# Substitutions in a minibinder against a Bdellovibrio pyridoxamine 5'-phosphate oxidase family protein

The target is a pyridoxamine 5'-phosphate oxidase family protein from an unclassified Bdellovibrio.

Target sequence: MKPHHGQIGAMNETEALKLMEENRFAHLACHNRDDIYLVPISYICTDGFIYSHSESGRKIDIMRKNPHVCVQVEKIEDYSHWKSVIAWGDFEELHGYEANEAMRLLLKKVSEESGAPRLSSLGLDMAAQLESAIIYRIKIKKVTGRFESSNPTSVNL

Starting binder: MLKELIKEAKKLLKELKKEEKKNPDYNDPISLYIIVLKAIFKKLKELDDDDDDDEETEEEKEEVKILFKAIKKAAKKELKRRRAAQ

All structures and changes in binding described here are computational predictions, not experimental observations.

## Step 1: A39->K

Binder A39, in helix 2, rests against target L124 and M126. With lysine there, the design ranks worse than the start. No reliable binding geometry emerges, but a long, charged side chain is probably a poor match for these two nonpolar neighbors.

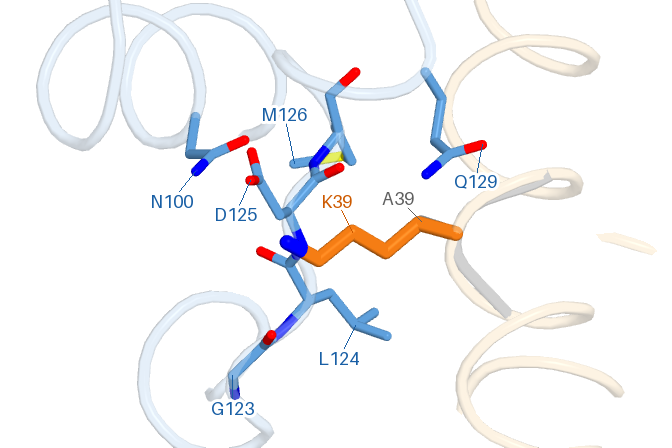
A39->K laid onto the earlier pose near target L124, M126 and Q129, with the old side chain gray, the new one orange and target residues blue. Throughout, dashed lines are the polar contacts of just the one model drawn; the text counts only contacts that most of the models share.

## Step 2: V36->E/A39->H/K43->V

Along helix 2, binder V36 touches target L107 and M126, A39 touches target L124 and M126, and K43 touches target L124. The predicted effect is strongly negative, and the binder's placement becomes uncertain. Burying a glutamate against leucine and methionine is a plausible cost, though it cannot be separated from the other two substitutions.

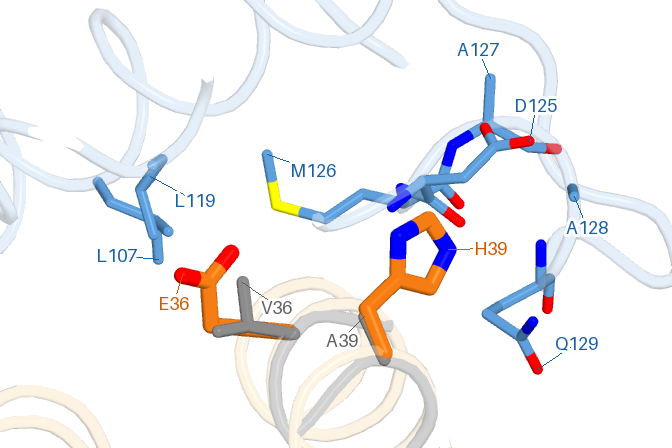
A39->H and V36->E laid onto the earlier pose, near target L107, M126 and Q129.

## Step 3: L32->A

Binder L32, in helix 2, nestles among target H53, M103, L106 and V110. Trimming it to alanine is predicted to impair binding severely. The complex can no longer be modelled with confidence, likely because a methyl group leaves empty much of the space that leucine fills.

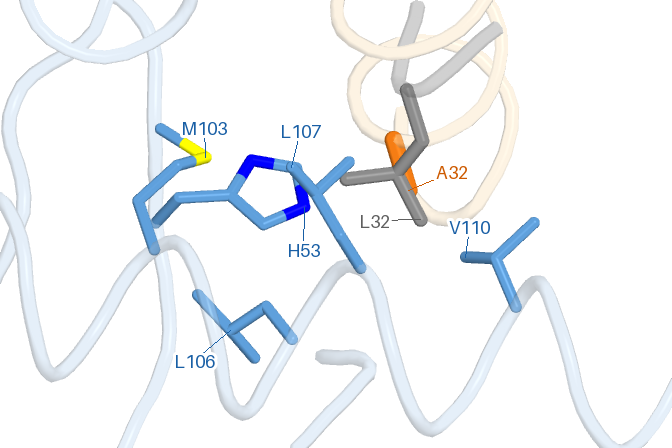
L32->A among target H53, M103, L106, L107 and V110.

## Step 4: Y33->M

The ring of binder Y33, in helix 2, lies against target L107. Methionine is computed to be unfavorable, and its contacts are unresolved. Although hydrophobic, its flexible chain may be a poor replacement for a broad, rigid ring.

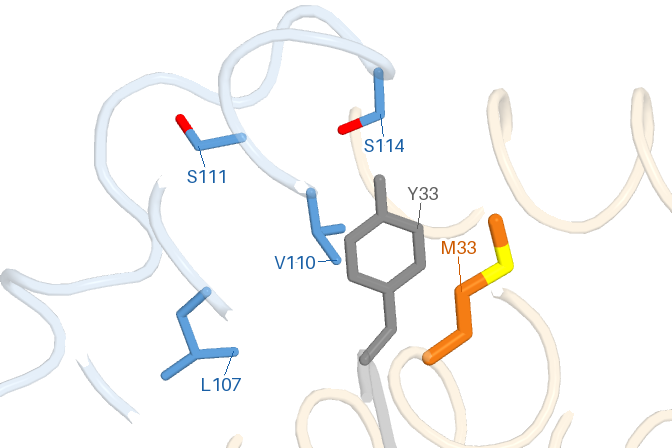
Y33->M beside target L107, V110, S111 and S114.

## Step 5: Y26->H/D28->P/I35->A

In the loop before helix 2, binder Y26 and D28 both touch target S42, and D28 hydrogen-bonds to target S42 and H53. Binder I35, in the helix, meets target M103 and L130. The variant is inferior by the score and has no dependable pose. Proline cannot make aspartate's hydrogen bonds and alanine offers less nonpolar surface, but any of the three changes could be responsible.

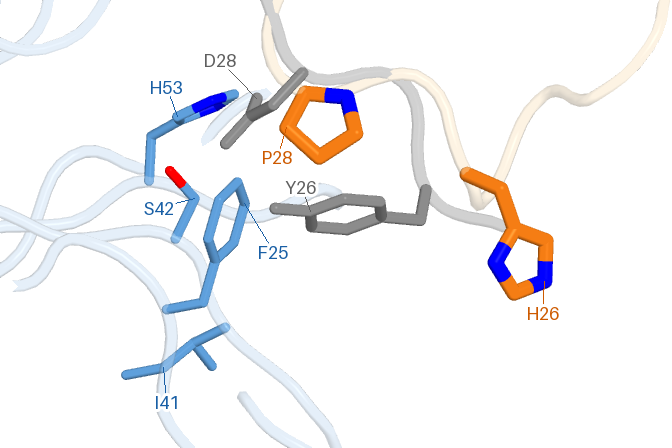
D28->P and Y26->H laid onto the earlier pose, with target F25, I41, S42 and H53.

## Step 6: P24->D/D28->H/I40->H

In the binder's loop, P24 has no lasting target contact, while D28 bonds to target S42 and H53. Binder I40, in helix 2, only grazes target L124. This combination ranks worse, leaving the starting design as the running best. With the new geometry uncertain, lost loop hydrogen bonds and a disturbed binder fold are both possible explanations.

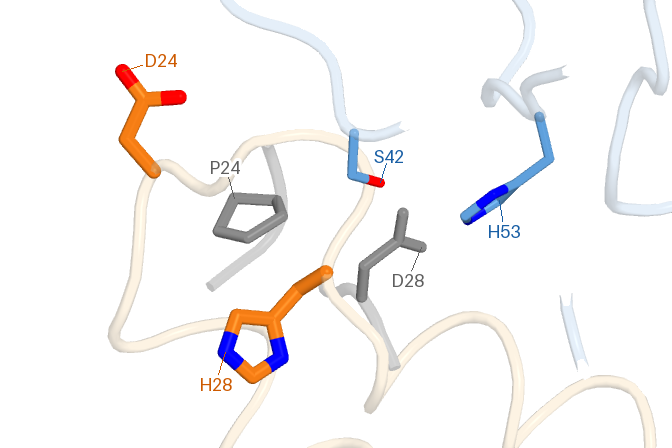
D28->H and P24->D with target S42 and H53.

## Step 7: L32->I/I35->Y/A39->F

All three positions are in helix 2. Binder L32 contacts target H53, M103, L106 and V110, I35 contacts target M103 and L130, and A39 contacts target L124 and M126. Together the substitutions have a negative predicted effect, with no trustworthy model of the complex. Two added rings and a differently branched side chain may fit poorly even though the face stays largely hydrophobic.

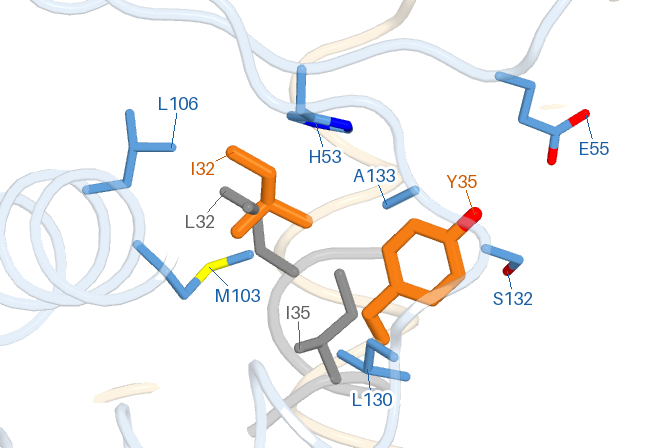
I35->Y and L32->I near target H53, M103, L106 and L130.

## Step 8: V36->F

Binder V36 sits in helix 2 against target L107 and M126. Phenylalanine is predicted to improve binding, and this design becomes the running best.

The ring keeps both partners and also reaches target M103, L106 and V110, suggesting that valine underfills a broad hydrophobic patch. Helix 3 gains contacts too: binder A70 meets target S111 and forms a hydrogen bond through its backbone to target S114, while binder I71 meets target L107.

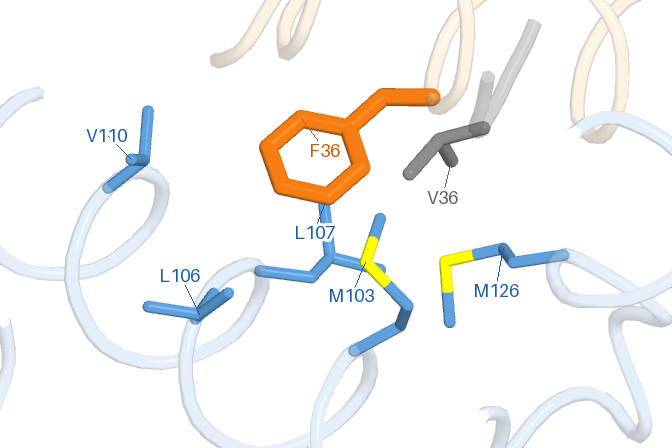
V36->F among target M103, L106, L107, V110 and M126.

## Step 9: A39->I

In the running best, the methyl group of binder A39 touches target M126. Isoleucine is superior by the score and is carried forward with F36.

Binder I39 contacts target M126 and Q129, and the pose shifts. Binder Y26 picks up target I41, binder L32 trades target M103 for K109, and binder I35 leaves target M103 and L130 for H53. Moderate nonpolar bulk seems to suit this site better than the lysine of step 1, though the repositioning may also contribute. Histidine and phenylalanine appear here only in combinations, so their own effects are unknown.

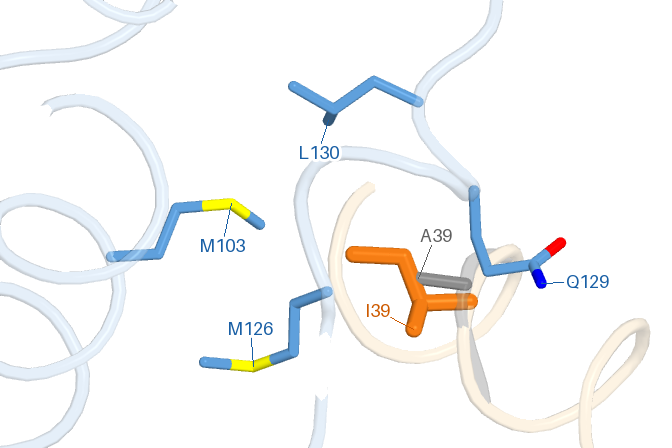
A39->I with the old binder laid onto the new pose, near target M103, M126, Q129 and L130.

## Step 10: L32->N

Binder L32 now lies against target H53, L106 and K109. Asparagine ranks far worse and yields no convincing bound arrangement. It is close to leucine in size but polar, so together with step 3 this suggests that the position needs hydrophobic character as well as volume.

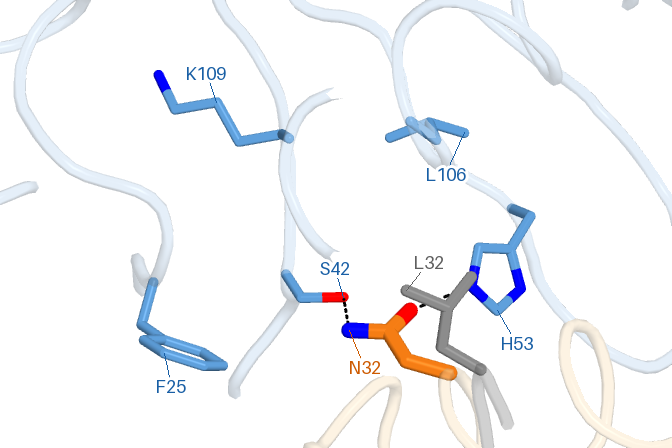
L32->N with target F25, S42, H53, L106 and K109.

## Step 11: K43->H

Binder K43, further along helix 2, leans on target Q129. The predicted effect of histidine is about neutral, and the running best keeps lysine. Histidine retains that contact and adds a hydrogen bond to the backbone of target D125, while binder Y26 loses target I41. These changes may cancel, or the new bond may be worth little more than the bond to water it replaces.

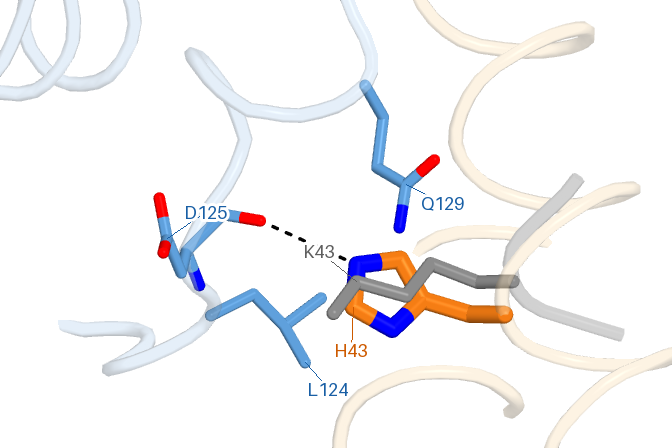
K43->H beside target L124, D125 and Q129.

## Step 12: A74->K

Binder A74, in helix 3, makes only glancing contact with target E113 and S114. Lysine is computed to be highly unfavorable, despite the chance of pairing with that glutamate. There may be too little room for a long side chain, but without a reliable pose the contacts cannot explain the result.

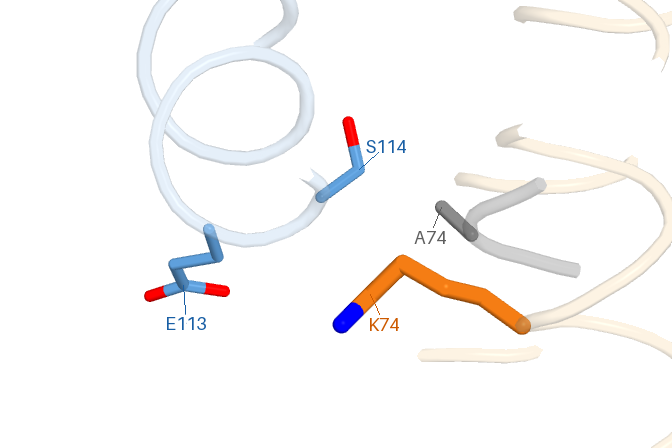
A74->K next to target E113 and S114.

## Step 13: E20->Y/E46->M/E63->K

Binder E20, in helix 1, has no persistent target contact, and E46, in helix 2, hydrogen-bonds to target Q129. Binder E63, in helix 3, lies on target L122 and L124 and bonds to the backbone of target G123. The variant ranks better, and all three substitutions join the running best.

Binder Y20 still has no steady partner, and M46 just brushes target Q129. Binder K63 keeps both leucine contacts and bonds to the backbone of target L122. Elsewhere, binder K43 gains target L124 and a bond to the backbone of target D125, and binder I66 gains target L122. Binder Y26 and D28 lose their packing against target I41 and S42, respectively.

Lysine can donate a hydrogen bond to a backbone carbonyl, and removing glutamates may ease the approach to acidic target D125 and E131. Still, no single substitution can be credited.

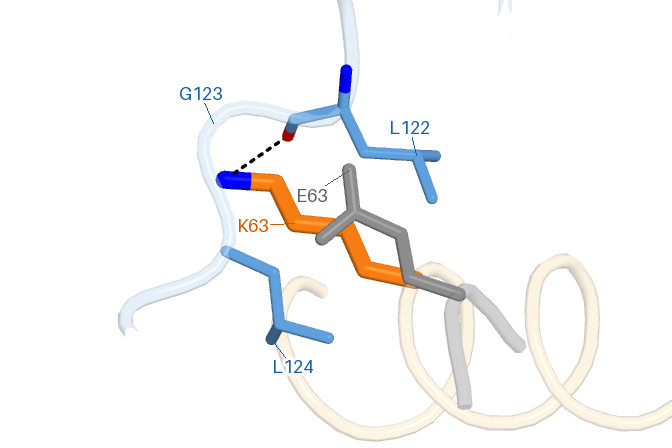
E63->K against target L122, G123 and L124.

## Step 14: P29->Y

Binder P29, at the start of helix 2, has no consistent target contact in the running best. Tyrosine proves markedly inferior by the score.

The new ring touches target V110 and hydrogen-bonds to target E113, but the binder moves. Its L32, I35 and F36 gain target V110, M103 and L119, respectively. Meanwhile binder F36 loses target M126, K42 stops packing against target E131, and K43 loses its bond to target D125. The lost contacts may matter more than the new ones, and proline may also help define the start of the helix.

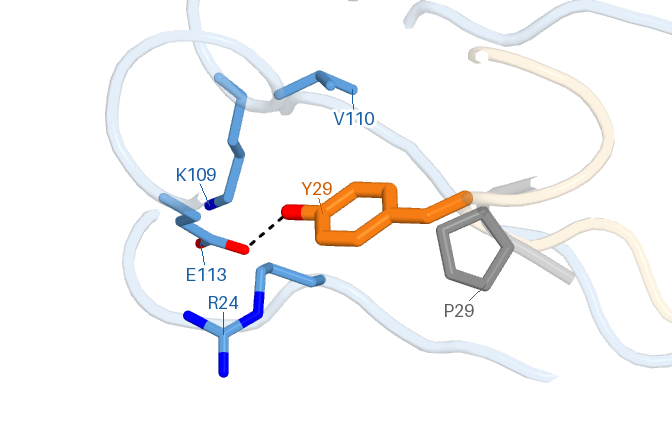
P29->Y near target R24, K109, V110 and E113.

## Step 15: V64->A

Binder V64, in helix 3, presses against target L124. Alanine is predicted to impair binding greatly. The shorter side chain no longer keeps contact with the target, which suggests that this small hydrophobic contact is important for holding helix 3 against the target loop.

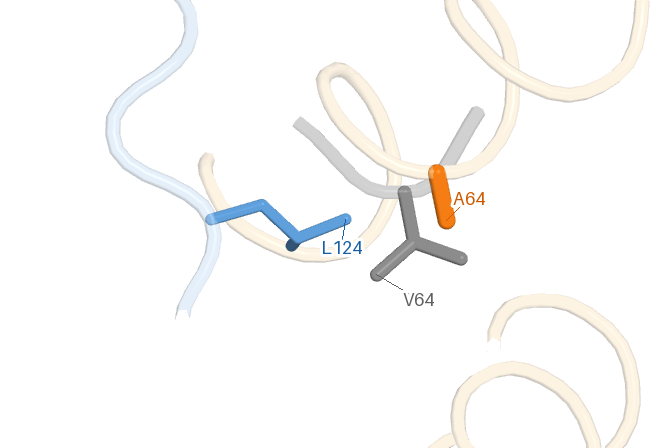
V64->A beside target L124.

## Step 16: D25->V/D28->P/K63->Q

Binder loop residues D25 and D28 have no stable target partners at this stage. Binder K63 touches target L122 and L124 and bonds to the backbone of the former. The set ranks far worse, and its binding mode is unclear. Proline might distort the loop, as it might in step 5, or glutamine might replace lysine poorly; neither is tested alone.

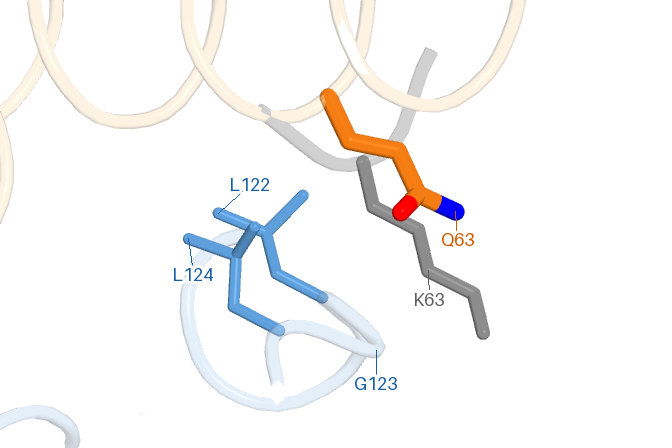
K63->Q with target L122, G123 and L124.

## Step 17: Y26->K/S31->H/F36->V

Binder Y26, in the loop, covers target H53, S54 and E55. In helix 2, binder S31 hydrogen-bonds to target H53, and F36 contacts target M103, L107, V110 and M126. The predicted effect is large and negative, with no well-defined complex. Undoing step 8 probably contributes, although both changes around target H53 could add to the cost.

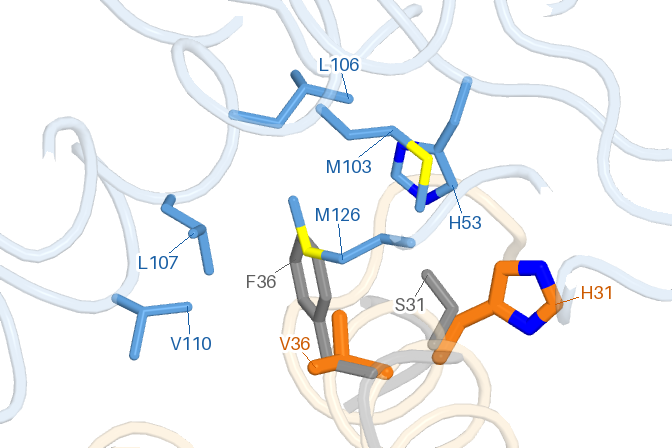
F36->V and S31->H laid onto the earlier pose, near target H53, M103, L107, V110 and M126.

## The final design

The best design overall comes from step 13 and carries E20->Y/V36->F/A39->I/E46->M/E63->K. It ranks far better than the start, and its interface is predicted with confidence.

Final binder: MLKELIKEAKKLLKELKKEYKKNPDYNDPISLYIIFLKIIFKKLKMLDDDDDDDEETEEEKEKVKILFKAIKKAAKKELKRRRAAQ

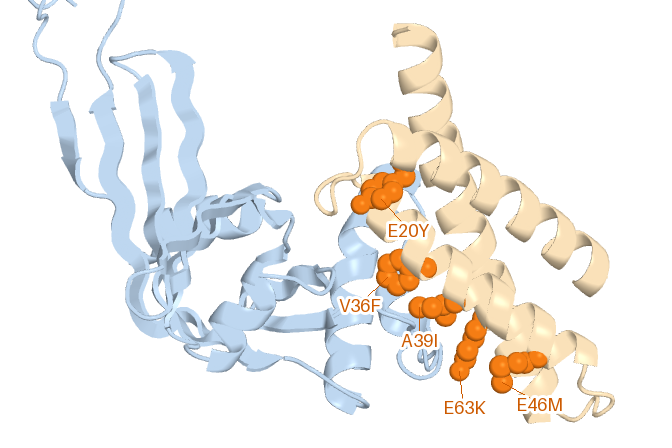
The whole final complex, with the target pale blue, the binder pale orange and side chains that differ from the start as orange spheres.

## What this target wants from a binder

The predictions favor a well-fitted hydrophobic face on helix 2. That means an aromatic ring at binder position 36 to span target M103, L107, V110 and M126, a medium-sized nonpolar residue such as isoleucine at binder position 39, and leucine at binder position 32 beside target H53. At binder position 33, tyrosine is preferred over methionine.

On helix 3, they favor nonpolar cover for target L122 and L124, supplied by binder V64, I66, L67 and the hydrocarbon part of K63. Of these, only V64 is tested alone.

Polar contacts surround this core in the final model, though their individual value is less certain. Binder N27 bonds to the backbone of target P40 and S42, and binder S31 to target H53, which binder Y26 also covers. Binder K38 and K42 form salt bridges with target E131, while binder K43, K63 and K73 bond to the target backbone.

The predictions argue against shrinking binder positions 32 or 64, putting polar or charged groups into the hydrophobic face, and replacing binder P29 with tyrosine or A74 with lysine. They favor extra bulk where it fills out an existing nonpolar contact, whereas an added hydrogen bond does not by itself ensure a better rank.